# Fitting a minibinder to a DUF3013 family protein

The binder covers an acidic surface of a bacterial DUF3013 family protein, where several strands meet neighbouring loops and helices. Aspartates and glutamates are scattered across it, among exposed backbone and a few hydrophobic side chains.

Target sequence: MKKATMLTYLEEQLEKHLGDYEVGLDWDRKNHTIEVIVRLYAENNEQVAIDDVDGTLSEEEFIEFEDGLLFYNPQKSVVDDEEYLVTIPYEGKKGLRKAVLDGFIHYLKVVLDEGQSDLLDFLSDETAEVFELHWEPADFEAMIKKVAETEKEQWIAYPSY

Starting binder, 93 residues: SFRKYFSSLKFAFRVQYKPNAGDFTPDERREIRRLRRRFFRLLREFIRNPDEEIYEKAVEVKEKLEQFFDIDELFEEFKELFRLALELRKKRQ

The predicted pose of the binder on its target:
């Protein structure tokens, strides 16, 4: 069995636990970052009915929301926090504790489940002016602690060339 | 309302940057993704709390995006949103 890295572990866990969502990974080798890219969709009901007649979908009349969650190296990466929902430091080649990555996966599911519900509410509520995802650092930390109660301490390394 | 204007800006930006914009390198696509995200975060922040500093930051993002796309029409719509929001803020003060 190949030893997991942050990249392969995240890829596996995202597919396993978040397979209902469109989630991607982007490894920037030059800037030493791994980004988790999430997309949420909602159907635009006003336009869906227009073109069903020809069997063409039409048109994607889906509203798309995209955001990013970044793992970075504080000593090497250039990062603008305003470009991400959250930025999470990893510890060089050592990477991150498995409990941190597991807590990330489980908390991200909470964030996306709430975000999908909020997006649908936003589309149906004429008084709502903006939609965005919400990441609460205290809730993330709580999830890490919960997961760590049942896991042996283990590190998942940053991928190498 | 700001919701309709926000949705229109978001739709126009998505349509203009469709998948065939994949004529960009991986590095360029990453930069475009970051700039788009920053622009929409500034727009959302502005809708909640209209402020000239937020507008100035959005101009900086526009200048960087212009290296990849012509976004003049989208930005003119943003300037109008900025003007309307400031007028509404004055009435509440």

All structures and outcomes here are computed predictions, not laboratory measurements. Each design applies its swaps to the incumbent, the best binder so far, and is judged against it.

## Phe6Tyr

For Phe6Tyr, the predicted call is no difference. In helix 1, the phenylalanine only grazes target Glu129, whereas tyrosine rests against target Phe122 and hydrogen-bonds to the Phe131 backbone. These added contacts bring no evident advantage, and the incumbent stays.

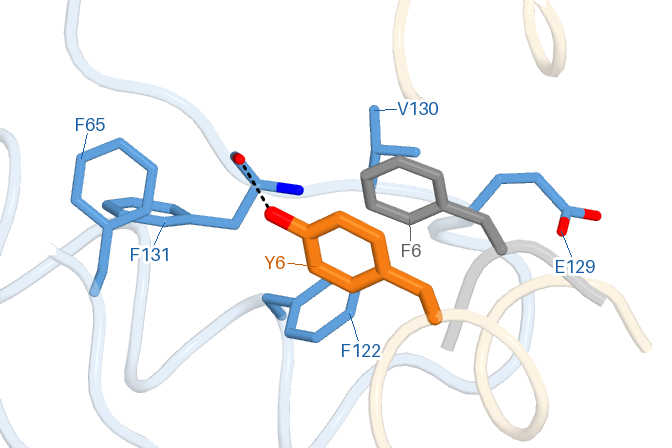
Phe6Tyr near target Phe122, Glu129 and Phe131, with the old side chain gray, the new one orange and target residues blue. These views use one predicted model apiece and draw its polar contacts as dashes; the text counts only contacts that most of the models share.

## Arg14Gln + Arg41Met

This variant is predicted to bind about equally, and is set aside. In helix 1, Gln14 drops a hydrogen bond to the backbone of target Phe62. In helix 2, Met41 gives up a salt bridge to target Asp67 and contact with Tyr84, and leans on Glu82 instead of bonding to its backbone. The binder shifts and its Arg38 pairs with target Glu83, which may compensate.

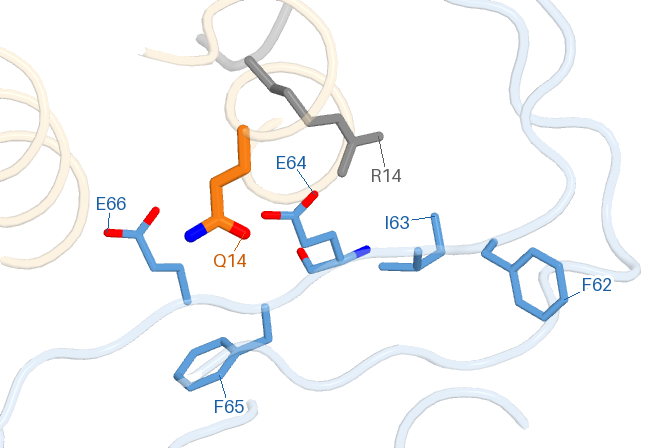
Arg14Gln near target Phe62 and Glu64.

## Phe2Asn + Arg30Asp

Following Phe2Asn + Arg30Asp, predicted binding is sharply reduced. In the incumbent, Phe2 of helix 1 merely brushes target Glu129, while Arg30 of helix 2 bridges target Asp26 and Asp28. An aspartate facing those carboxylates would probably be repelled, but the variant cannot be placed reliably and neither swap is isolated.

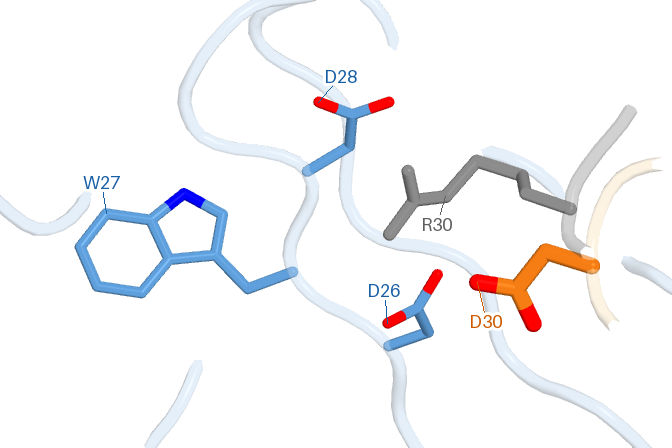
Arg30Asp with target Asp26, Trp27 and Asp28.

## Arg48Asn

Were the binder to take on Arg48Asn, the expected result would be no change in binding. This helix 2 position loses its salt bridge to target Glu132 and just reaches Val130. The binder resettles, bringing its Arg14 against target Phe65. The bridge seems dispensable, though the incumbent keeps it.

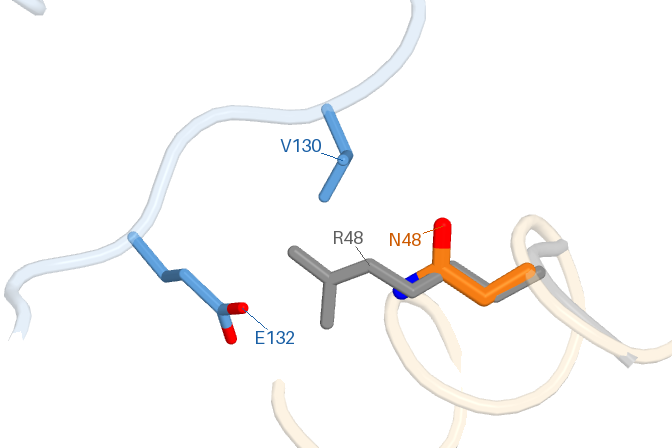
Arg48Asn near target Val130 and Glu132.

## Arg41Ile

Engineered into the incumbent, Arg41Ile greatly loosens predicted binding. No dependable arrangement of the complex emerges. Isoleucine cannot reproduce arginine's bonds to target Asp67 and the Glu82 backbone, but neither could the tolerated methionine. Its stiff, branched shape may therefore suit this helical site poorly, although methionine came with a second swap.

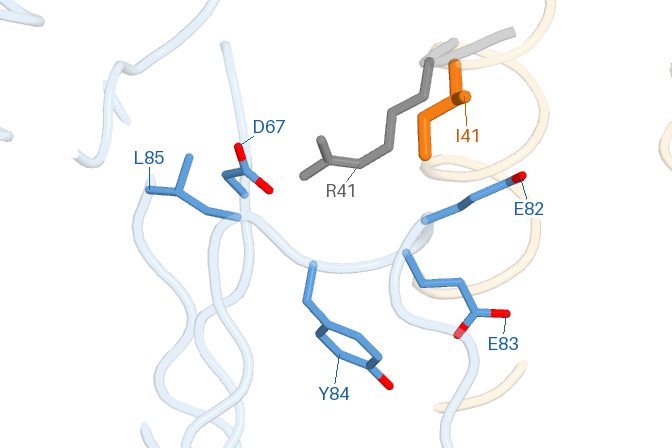
Arg41Ile with target Asp67, Glu82 and Tyr84.

## Pro19Lys

The Pro19Lys variant is expected to bind more strongly than the incumbent, and replaces it. Neither residue makes lasting contact with the target, so the explanation is not a direct one. Removing proline may relax helix 1, and added positive charge may suit the acidic surface. Elsewhere, binder Lys10 gains a hydrogen bond to the target Glu64 backbone, and Lys57 of helix 3 pairs with target Glu82.

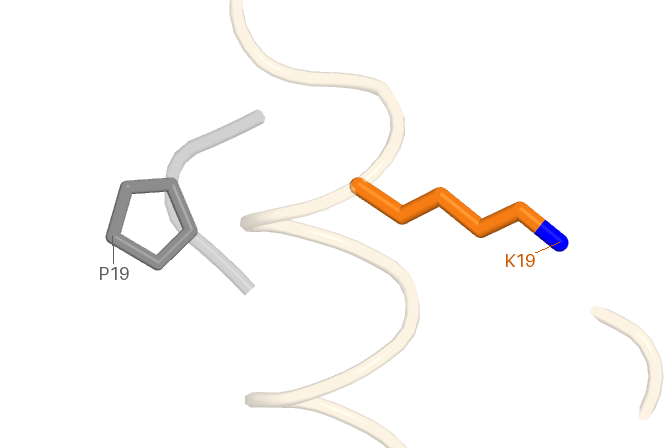
Pro19Lys, with the old binder laid onto the new pose and no target residue near enough to draw.

## Arg38Lys

For Arg38Lys, the predicted call is better, and the swap is carried forward. From helix 2, both side chains form salt bridges with target Asp80 and Glu82 and lie against Glu82 and Glu83. Charge matching is preserved, but the unchanged contacts do not explain the gain.

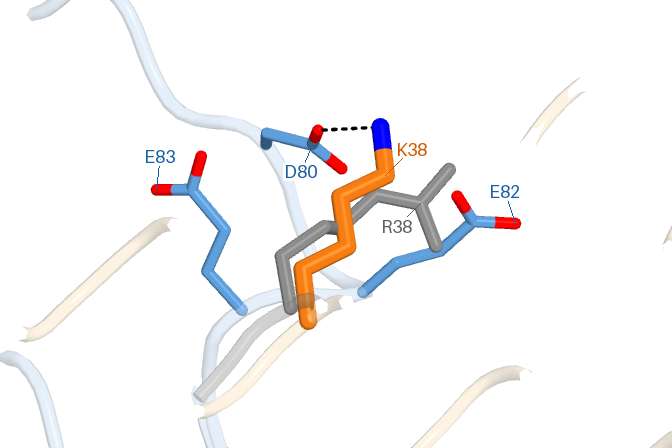
Arg38Lys beside target Asp80, Glu82 and Glu83.

## Arg33Gln + Arg41His

This variant is predicted to bind far worse, and its position on the target is uncertain. In the incumbent, Arg33 bridges target Asp26 and Glu35, while Arg41 bridges target Asp67. Two shorter, largely neutral residues probably leave helix 2 poorly matched to these acids, though their separate effects are unknown.

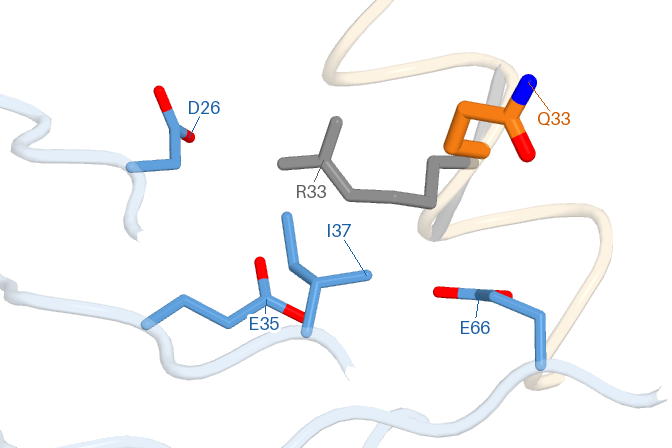
Arg33Gln, laid onto the earlier design's pose, with target Asp26, Glu35, Ile37 and Glu66.

## Arg30Gln

Following Arg30Gln, modelled binding is greatly reduced. The salt bridges to target Asp26 and Asp28 give way to a faint touch on Asp26. Neighbouring pairs also break: binder Asp27 with target Lys30, and binder Arg33 with target Asp26. Since even a neutral replacement is so costly, this site appears to need positive charge.

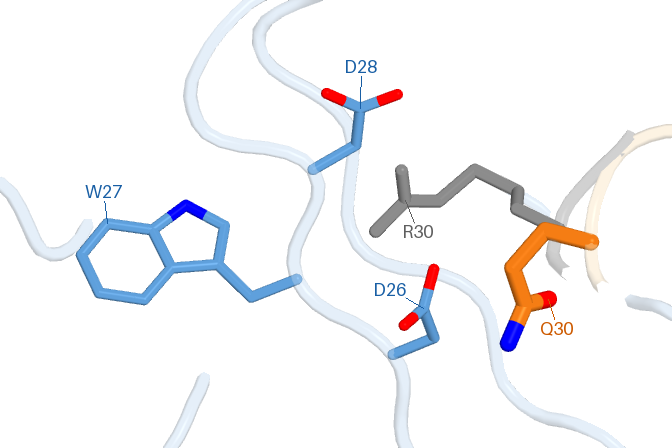
Arg30Gln beside target Asp26 and Asp28.

## Arg33Gly + Arg44Leu

Were the binder to take on both swaps, the predicted result would be a large loss of binding. Gly33 has no side chain to reach target Asp26 and Glu35, and may also destabilize helix 2. Farther along that helix, Leu44 still nestles against target Val130 and Glu132 but cannot form the salt bridge to the latter. Either change could contribute.

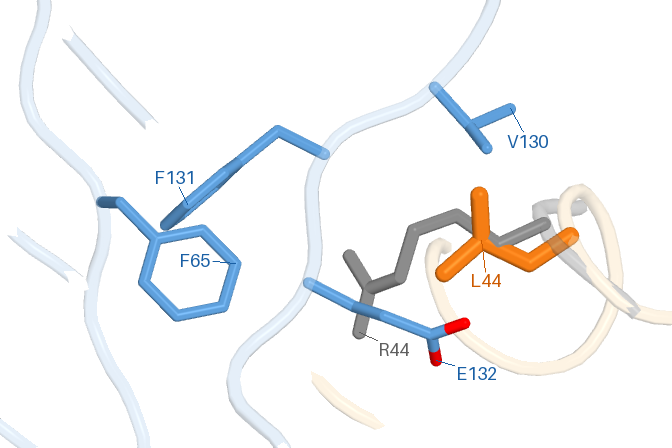
Arg44Leu near target Val130 and Glu132.

## Phe11Ile

Engineered into the incumbent, Phe11Ile preserves predicted binding. In helix 1, the phenylalanine has no persistent partner, whereas isoleucine meets target Glu60. Binder Arg14 also pairs with target Glu64. Neither addition yields a clear benefit, so Phe11 remains.

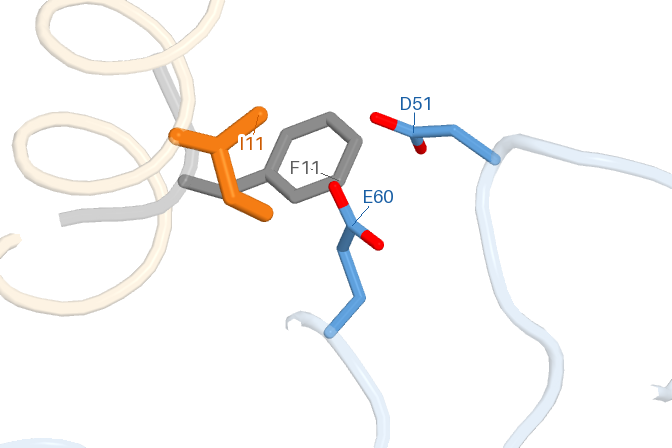
Phe11Ile with target Asp51 and Glu60.

## Phe6Tyr + Arg37His

This variant is expected to show stronger binding, and becomes the incumbent. In helix 2, Arg37 bridges target Glu35, Glu66 and Asp67; His37 instead hydrogen-bonds to Glu66 and sits against it and Asp67. Tyr6 loses phenylalanine's contact with target Val130 and finds no stable substitute.

New salt bridges join binder Arg14 to target Glu64 and binder Arg36 to target Glu66, perhaps offsetting those surrendered. Phe6Tyr alone was neutral, which hints at a role for histidine, but that was in an earlier background, so the credit stays with the pair.

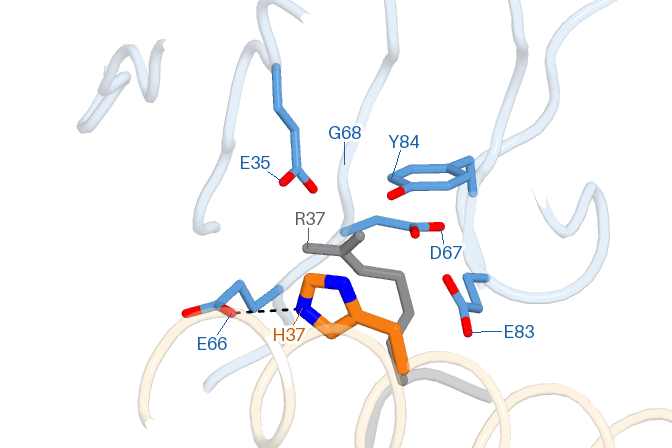
Arg37His among target Glu35, Glu66, Asp67 and Glu83.

## Arg3Tyr

For Arg3Tyr, the predicted call is worse. Near the start of helix 1, arginine hydrogen-bonds to the backbone of target Phe122, Asp125 and Ala128. Tyrosine lies against target Phe122 and Leu123 but makes none of those bonds, suggesting that aromatic packing cannot replace them.

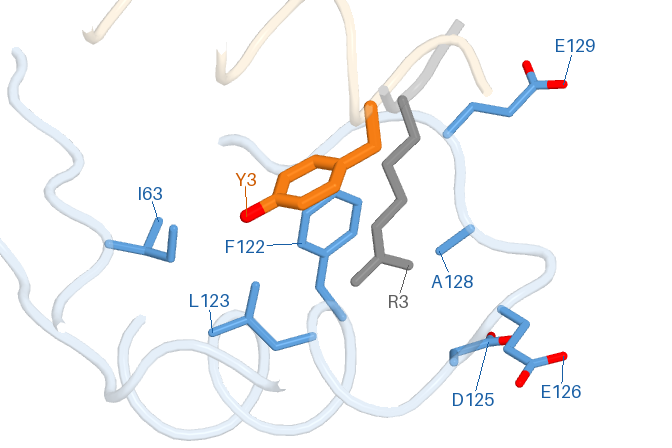
Arg3Tyr near target Phe122, Leu123, Asp125 and Ala128.

## Arg3Lys

The Arg3Lys variant is predicted to bind about equally, so arginine stays. Lysine retains the hydrogen bonds to the backbone of target Phe122 and Asp125, while losing that to Ala128. Taken with the tyrosine result, this suggests that a flexible, positively charged donor is what matters.

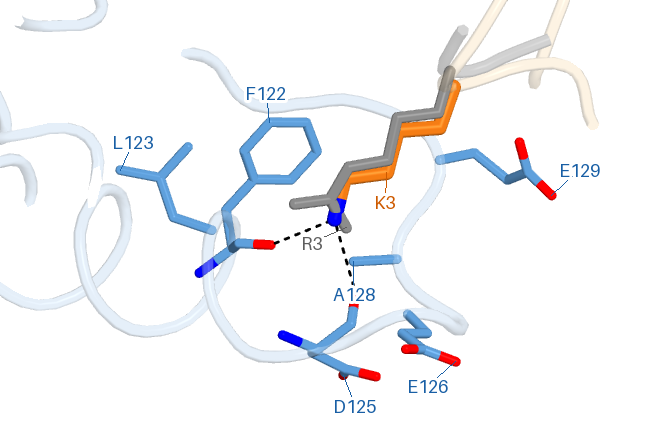
Arg3Lys near target Phe122, Asp125 and Ala128.

## Lys10Met + Arg36Asn

Following these swaps, computed binding is essentially unaltered, and neither is kept. In helix 1, Met10 trades a hydrogen bond to the target Glu64 backbone for hydrophobic contact with Ile63. In helix 2, Asn36 loses the bridge to target Glu66. Binder Tyr6 meanwhile engages target Phe122 and the Phe131 backbone, possibly balancing the losses.

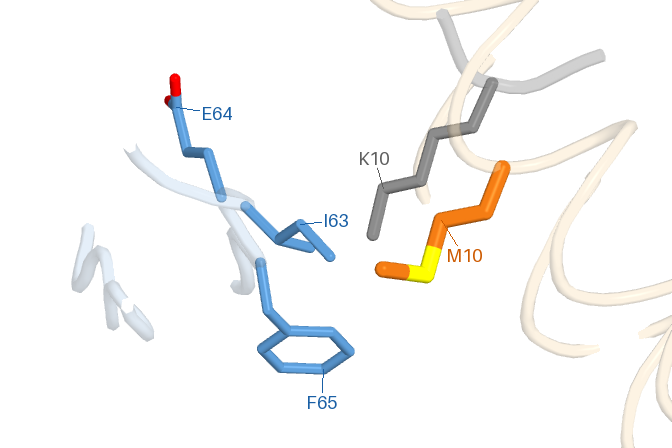
Lys10Met beside target Ile63, Glu64 and Phe65.

## Arg44Lys + Arg48Lys

Were the binder to take on both lysines, a loss of binding would be expected. Lys48 keeps the salt bridge to target Glu132. Lys44 loses its own bridge to that residue and its contact with target Phe65, though it still touches Val130 and now bonds to the Phe131 backbone. Charge alone seems insufficient: arginine's broad guanidinium may matter at position 44, although that swap is not isolated.

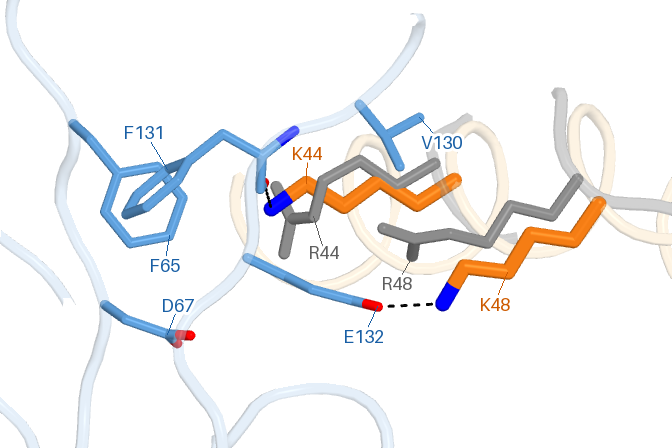
Arg44Lys + Arg48Lys near target Phe65, Val130, Phe131 and Glu132.

## What this target wants from a binder

The best design carries Phe6Tyr + Pro19Lys + Arg37His + Arg38Lys. It is predicted to bind far better than the starting binder, with a confidently modelled interface.

Final sequence: SFRKYYSSLKFAFRVQYKKNAGDFTPDERREIRRLRHKFFRLLREFIRNPDEEIYEKAVEVKEKLEQFFDIDELFEEFKELFRLALELRKKRQ

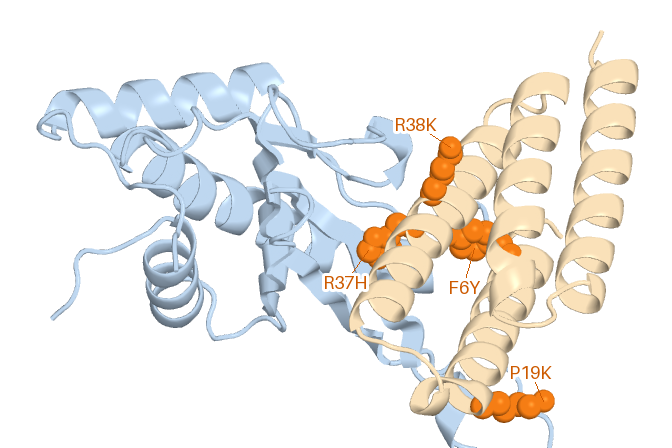
The final complex, with the target pale blue, the binder pale orange and side chains that differ from the start as orange spheres.

The predictions favor a positively charged face on helix 2, laid along the target's carboxylates. The clearest requirement is binder Arg30, opposite target Asp26 and Asp28. Paired swaps also support keeping Arg33 against target Asp26 and Glu35, and Arg44 against target Phe65, Val130 and Glu132. Binder position 41 suits arginine, facing target Asp67, and may accept methionine. On helix 1, position 3 calls for arginine or lysine to bond with the target backbone.

Arginine is not favored everywhere. The predictions prefer lysine at binder position 38, lysine over proline at 19, and histidine at 37 in company with Tyr6. Positions 10, 11, 14, 36 and 48 tolerate the replacements tried.

The predictions argue against neutral or acidic residues at binder position 30, isoleucine at 41, tyrosine at 3, and lysines at both 44 and 48. Stripping the charge from Arg33 together with another helix 2 arginine is also best avoided.